# Side-chain replacements in a minibinder against a HIT family protein

The starting design was an 80-residue helical minibinder, modelled against a HIT family protein from a Chloroflexota bacterium. Every structure and binding outcome described here was computed, not measured.

Target sequence: MRSSSNHLSNFSHSPATYKCPFCSLFESIHNDQPHNLYPDIVFHNNVVAAVISAHQYSNNLGNTLVIPITHIENIYTLPLELATDIVKLTKAVVLSIKQIWDCDGISIRQNNESAGGQDVWHYHVHVTPRYENDDFLSSNRELVSEQQRAEMAYELRFTLEEIWRNT

Starting design: MREKMRRLILRLNIRAFFRAQEETGISIADLVGSDEIVAALRELFAREIKEEHGIPMEDVKEGFDKLVAFLRREAEAARQ

The predicted pose of the binder on its target:
């Protein structure tokens, strides 16, 4: 830490006028349509959500984010009670991905601050399908179409609901 | 093998629902809300998927029924 003038602000990178894309998404779900089939949503409840990432890695399609509904910037202020719900959903997403896409492995990453690779100032866990020799570290990120994300979300949502309901 | 076939059937039925939504302009949630439409899509998807992929119609219909039940639960939950 380089400053000790404010303990909470020492770890915050979010600008005062930050318009969080995850919060915007979650407000849309709560306030909108009886048939909320947002293309990105894999699962949500009042606490956590699983979302197909808008940007995907070219060698590792299916990157899915696990996100608390409440706006929490990073791990430093994450309430431990919420961490339990995040881990439960992360595990369910991992199992669903293994079941649907027959991947060789799973990477789980959570980035904090810009040097740690965080680019959205709202805590989120990446769940990434991995394959032998997939060259993941050199993968390019690309925006995928709304329909491609929706198809992935439907496959995961179907399988995840079965896992979540039975746990 | 059996599990791989179930995954393929799920994927193909999902794609068929998206195609139906695009062609009709009716959302998937609304498509599954009508027993008449569901019955018609059930026969159509089973025939098309059998013709294209060789999967027995009975297997496609079994997967279709499970998917529709799920989609109806989603539509019902969203209204609450």
């Amino acid at each position: 830490m380089r400053s000790s003038s404010n303990h909470l602000s020492n770890f915050s990178h979010s600008p005062a006028t930050y318009k969080c894309p995850f919060c915007s998404l979650f407000e849309s779900i709560h306030n909108d349509q009886p048939h909320n089939l947002y293309p990105d949503i894999v699962f949500h409840n009042n606490v956590v959500a699983a979302v197909i990432s808008a940007h995907q890695y070219s060698n590792n399609l299916g990157n899915t984010l696990v996100i608390p509904i409440t706006h929490i910037e990073n791990i430093y202020t994450l309430p431990l009670e919420l961490a339990t719900d995040i881990v439960k959903l992360t595990k369910a997403v991992v199992l669903s991905i293994k079941q649907i896409w027959d991947c060789d492995g799973i990477s789980i990453r959570q980035n904090n601050e810009s040097a740690g690779g965080q680019d959205v100032w709202h805590y989120h866990v990446h769940v990434t399908p991995r394959y032998e020799n997939d060259d993941f570290l050199s993968s390019n990120r690309e925006l995928v179409s709304e329909q491609q994300r929706a198809e992935m979300a439907y496959e995961l949502r179907f399988t995840l609901e079965e896992i979540w309901r039975n746990t | 093998m059996r599990e791989k076939m179930r995954r393929l059937i799920l994927r193909l039925n999902i794609r068929a629902f998206f195609r139906a939504q695009e062609e009709t302009g009716i959302s998937i949630a609304d498509l599954v809300g009508s027993d008449e439409i569901v019955a018609a899509l059930r026969e159509l998807f089973a025939r098309e998927i059998k013709e294209e992929h060789g999967i027995p119609m009975e297997d496609v219909k079994e997967g279709f029924d499970k998917l529709v039940a799920f989609l109806r639960r989603e539509a019902e939950a969203a209204r609450q």

The binder sat mainly against one target helix. Its L10, I14, F18, I28, K66, L67, F70 and L71 gathered around the target's aromatic Y154 and F158. Salt bridges flanked this patch, joining binder helix 1 to target E151 and E155, and binder helix 4 to target R157 and E161. Each step modified the baseline, meaning the best design so far.

## Step 1: R to E at position 7, R to L at position 73

In helix 1, binder R7 hydrogen-bonded to the backbone of target Q99 and touched I100. In helix 4, binder R73 paired with target E161, near the like-charged R165. With both replaced, predicted binding was much weaker, and no reliable pose emerged. Losing two polar anchors probably outweighed any relief from repulsion.

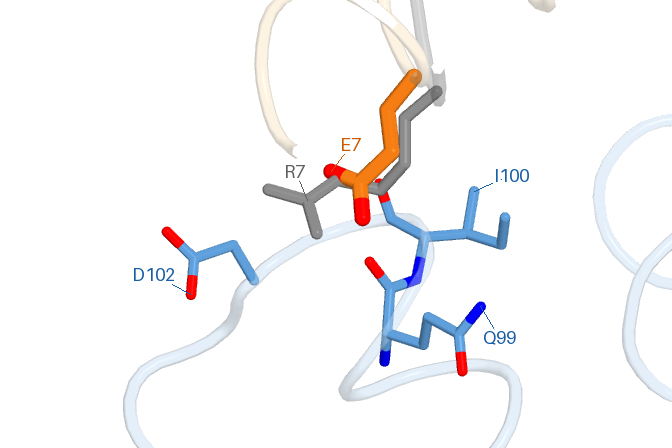
R to E at position 7 beside target Q99, I100 and D102, with the old side chain gray, the new one orange and target residues blue. Here and below, any dashes link polar atoms that lie close in one sampled model; some don't hold up in repeat predictions, and the text doesn't count them.

## Step 2: I to R at position 14

Binder I14, in helix 1, rested against target Y154 and E155. This replacement made predicted binding far weaker and left the binder's placement uncertain. Despite the acidic residues nearby, a long, charged arginine probably fitted poorly where a compact hydrophobic group had been.

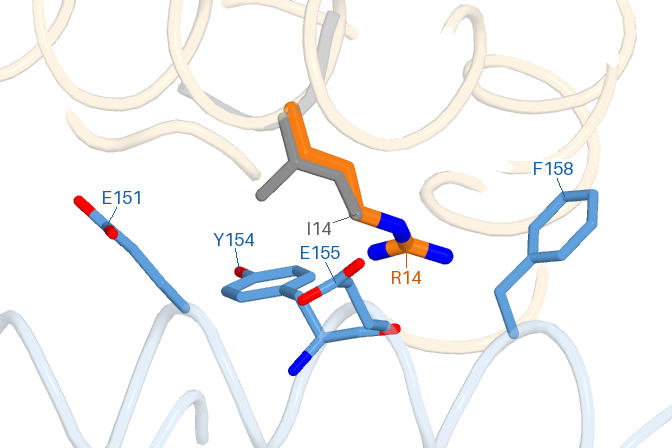
I to R at position 14, overlaid on the baseline pose, with target E151, Y154, E155 and F158.

## Step 3: I to V at position 28, E to L at position 74

Binder I28 reached target Y154 from helix 2, while binder E74 in helix 4 formed a salt bridge with target R157. Predicted binding came out weaker, without a dependable pose. Valine shortens the reach to the ring and leucine cannot pair with a charge, so either could have contributed.

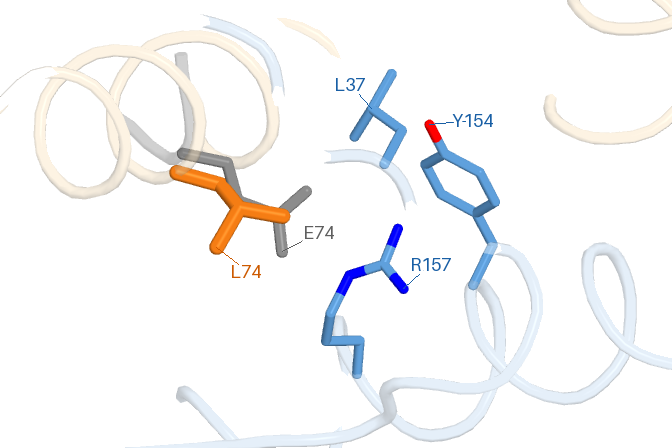
E to L at position 74, overlaid on the baseline pose, with target L37, Y154 and R157.

## Step 4: E to R at position 22, L to R at position 71

Binder E22 in helix 1 only grazed target Q147, whereas binder L71 in helix 4 lay against target Y154. The two arginines gave much weaker predicted binding and no trustworthy arrangement. A charge entering the hydrophobic cluster at position 71 seemed the likelier cause, though it was not tested alone.

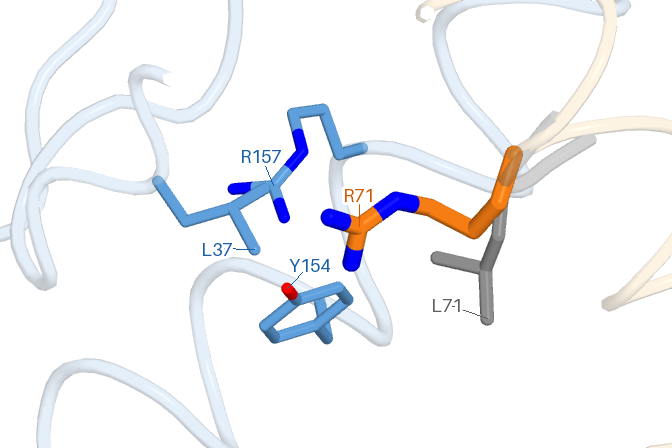
L to R at position 71, overlaid on the baseline pose, with target L37, Y154 and R157.

## Step 5: L to R at position 44

Binder L44, in helix 3, had no consistent contact with the target. Predicted binding became stronger, and this variant became the baseline. The arginine also stayed off the interface, although binder L10 gained a contact with target E155. The effect may have been indirect, since no contact at position 44 explained it.

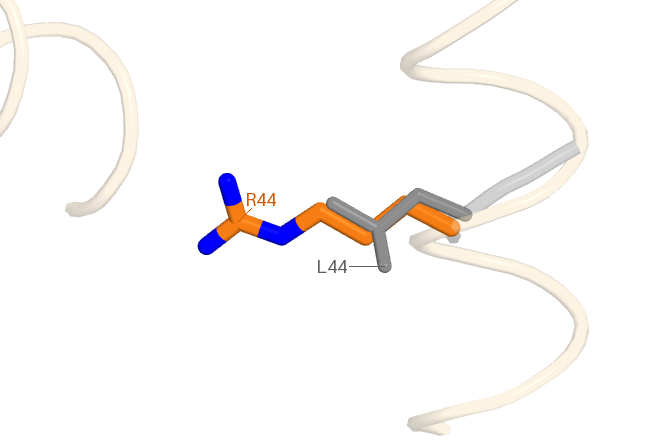
L to R at position 44, with no target residue close enough to draw.

## Step 6: A to G at position 16

Binder A16 lay in helix 1 without engaging the target. Glycine left predicted binding weaker and was not kept. It made no lasting contact either, while binder R7 lost a salt bridge that the baseline had with target E162 and settled against I100. Glycine's flexibility may have loosened a helix carrying several interface residues.

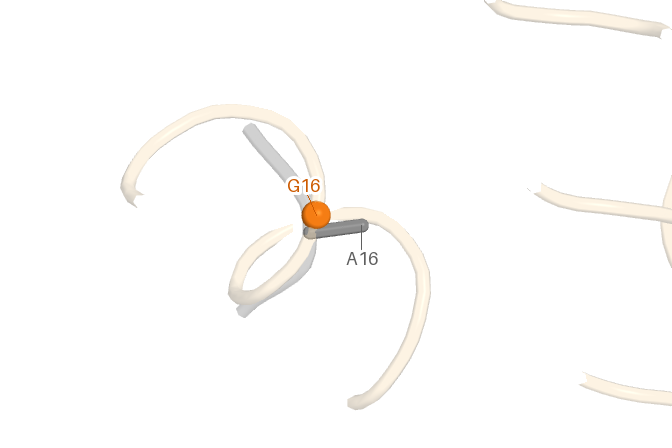
A to G at position 16, with no target residue near enough to show.

## Step 7: L to M at position 71, E to Q at position 74

Binder L71 touched target Y154, and binder E74 paired with target R157. Predicted binding was weaker after these replacements. Methionine still met target Y154, a ring that gained binder F70 as a neighbour but lost binder I28. Glutamine merely brushed target H35 and R157, suggesting that the missing salt bridge mattered, though the repacking may have too.

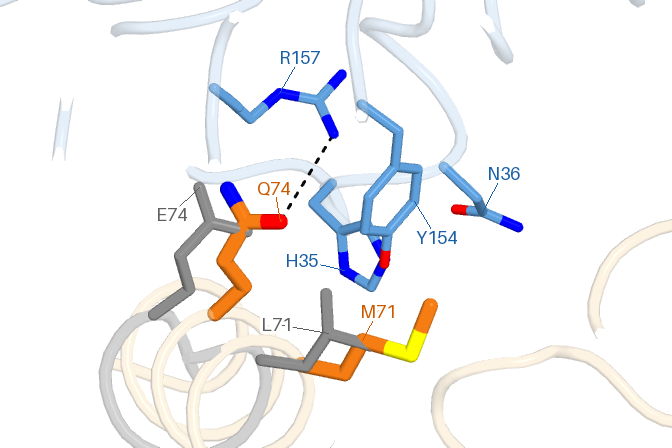
L to M at position 71 and E to Q at position 74, with target H35, N36, Y154 and R157.

## Step 8: R to K at position 73

Binder R73 bridged to target E161 and lay against target R165 despite their shared charge. Lysine made predicted binding much weaker. It kept the bridge and stayed near target R165 but no longer packed against it, and binder R7 again traded target E162 for I100. Arginine's broad, flat tip apparently offered something beyond charge.

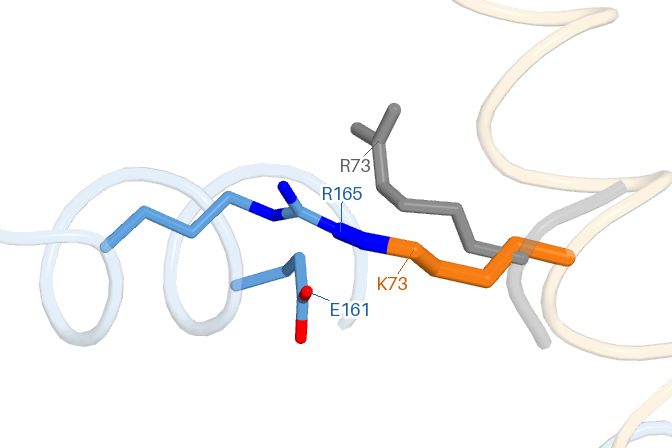
R to K at position 73, with target E161 and R165.

## Step 9: R to K at position 6, E to R at position 74

Binder R6 in helix 1 formed a salt bridge with target E162, as binder E74 did with target R157. The result was far weaker predicted binding, with the pose unresolved. Lysine preserved the charge at position 6, so repulsion between the new arginine and target R157 was the more plausible cause.

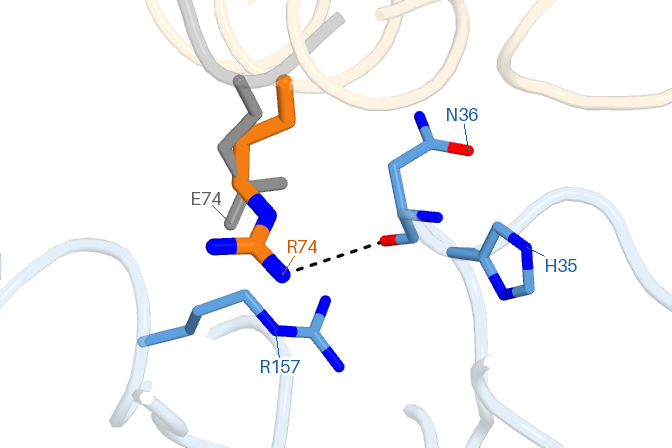
E to R at position 74, with target H35, N36 and R157.

## Step 10: R to E at position 6, F to L at position 70

Binder R6 paired with target E162, and binder F70 in helix 4 nestled among target R157, F158 and E161. Predicted binding turned much weaker, and the binder could not be placed reliably. Glutamate could have repelled target E162, while leucine probably filled the ring's space incompletely.

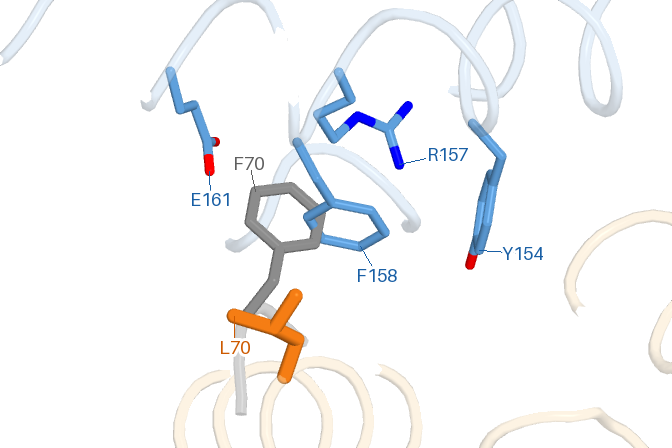
F to L at position 70, with target Y154, R157, F158 and E161.

## Step 11: D to E at position 30, L to Q at position 31

Neither D30 nor L31, both in binder helix 2, held a lasting contact with the target. Together the replacements gave stronger predicted binding, and they joined R44 in the baseline. The new side chains made no steady target contacts to explain the gain. Glutamate's greater helix preference or a more polar surface may have helped.

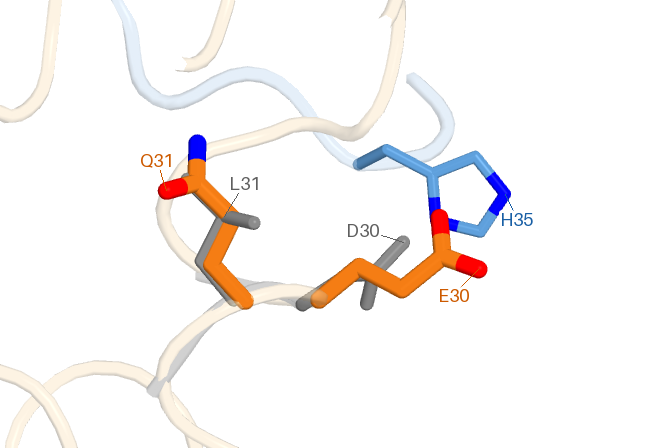
D to E at position 30 and L to Q at position 31, with target H35.

## Step 12: F to Y at position 18, E to K at position 74

Binder F18 in helix 1 covered target A150, E151 and Y154, while binder E74 bridged to target R157. Much weaker predicted binding followed, with no convincing pose. The added hydroxyl may have been hard to accommodate, but a positive lysine facing target R157 could also have accounted for the loss.

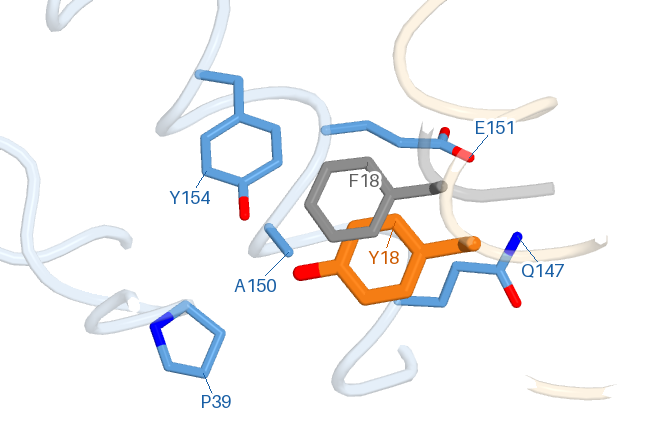
F to Y at position 18, with target P39, Q147, A150, E151 and Y154.

## Step 13: R to K at position 11, I to R at position 26

Binder R11 in helix 1 lay against target E155 and paired with its charge. Binder I26 sat in a loop, off the interface. Predicted binding was stronger, and both replacements were carried forward.

Lysine kept both interactions with target E155, and the new arginine found no regular partner. Binder R7 gained packing and a salt bridge with target D102, and binder L67 regained contact with target F158. Meanwhile, binder R7 and L10 stopped packing against target Q99 and E155, respectively. The new bridge may have helped, but neither replacement could be credited alone.

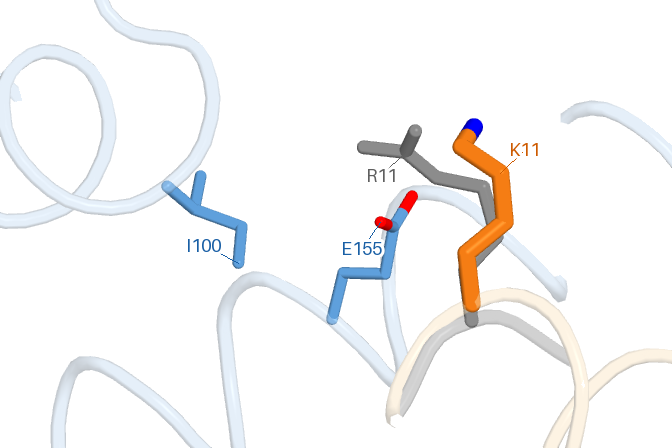
R to K at position 11, with target I100 and E155.

## Step 14: L to Y at position 67, F to M at position 70

Binder L67 and F70 both met target F158 from helix 4, with F70 also touching target R157 and E161. This pair made predicted binding far weaker and the pose uncertain. Tyrosine may have crowded the patch, while flexible methionine lacked the flat face of phenylalanine.

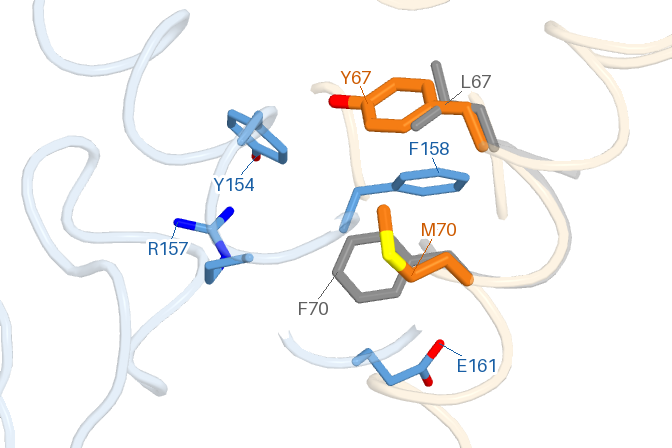
L to Y at position 67 and F to M at position 70, overlaid on the baseline pose, with target Y154, R157, F158 and E161.

## Step 15: R to V at position 7, K to E at position 66

Binder R7 engaged target I100, D102 and the Q99 backbone, while binder K66 in helix 4 leaned on target F158. Predicted binding proved much weaker. Valine retained only the contact with target I100, and glutamate scarcely reached target F158. Binder K4 and K11 picked up target D102 and I100, respectively, but binder R15 lost its bridge to target E151. The new contacts apparently could not make up for those lost.

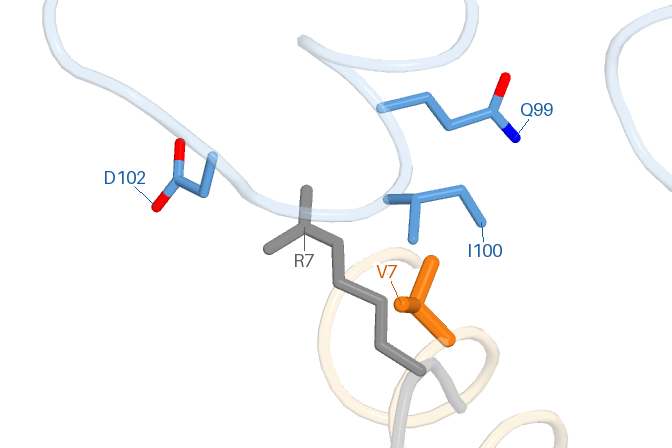
R to V at position 7, with target Q99, I100 and D102.

## Step 16: K to L at position 66, L to V at position 67

Binder K66 and L67 both rested on target F158. With the shorter side chains, predicted binding was far weaker. Leucine only skimmed that ring, and valine lost steady contact with the target. The pose shifted, bringing binder I14 against target F158 and drawing binder R7 away from target I100. Reach seemed to matter here as well as hydrophobicity.

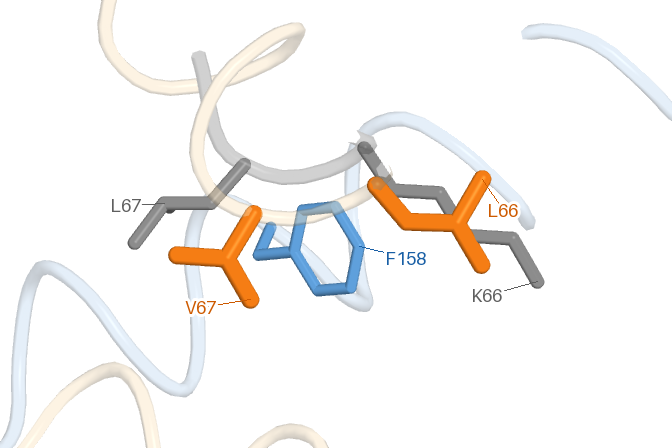
K to L at position 66 and L to V at position 67, with target F158.

## The final design and what the target favors

The best design was the baseline from step 13, carrying K11, R26, E30, Q31 and R44. Its predicted binding was far stronger than that of the starting design, and its interface was modelled with confidence.

Final design: MREKMRRLILKLNIRAFFRAQEETGRSIAEQVGSDEIVAALRERFAREIKEEHGIPMEDVKEGFDKLVAFLRREAEAARQ

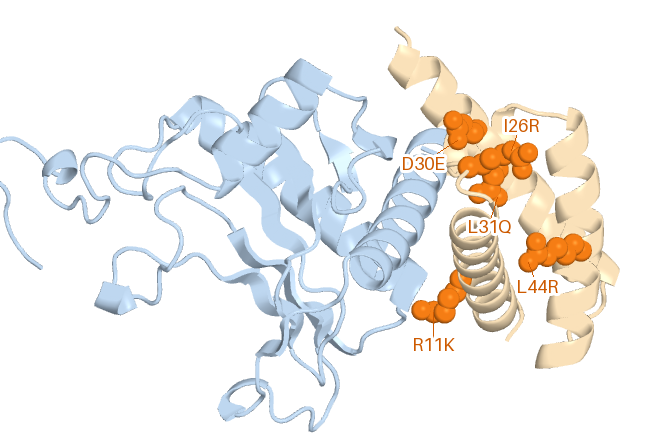
The final complex, with the target pale blue, the binder pale orange and side chains that differ from the start as orange spheres.

The predictions favored a closely fitted hydrophobic cover for the target's two rings: binder I14, F18, I28 and L71 on target Y154, and binder L10, L67, F70 and the long side chain of K66 on target F158. Every variant that altered this cover fared worse, although only position 14 was changed alone.

Around it, they favored complementary charges: binder K11 opposite target E155, binder R15 opposite target E151, and binder E74 opposite target R157. Arginine appeared to suit binder position 7, where it reached target D102 and the Q99 backbone, and it was preferred over lysine at position 73, beside target E161.

Four of the five retained replacements lay off the interface, and three of those exchanged a hydrophobic side chain for a polar or charged one. The predictions thus favored refining these outlying positions, while avoiding new charges or shorter side chains over the aromatic patch, glycine within helix 1, and loss of the negative charge at position 74.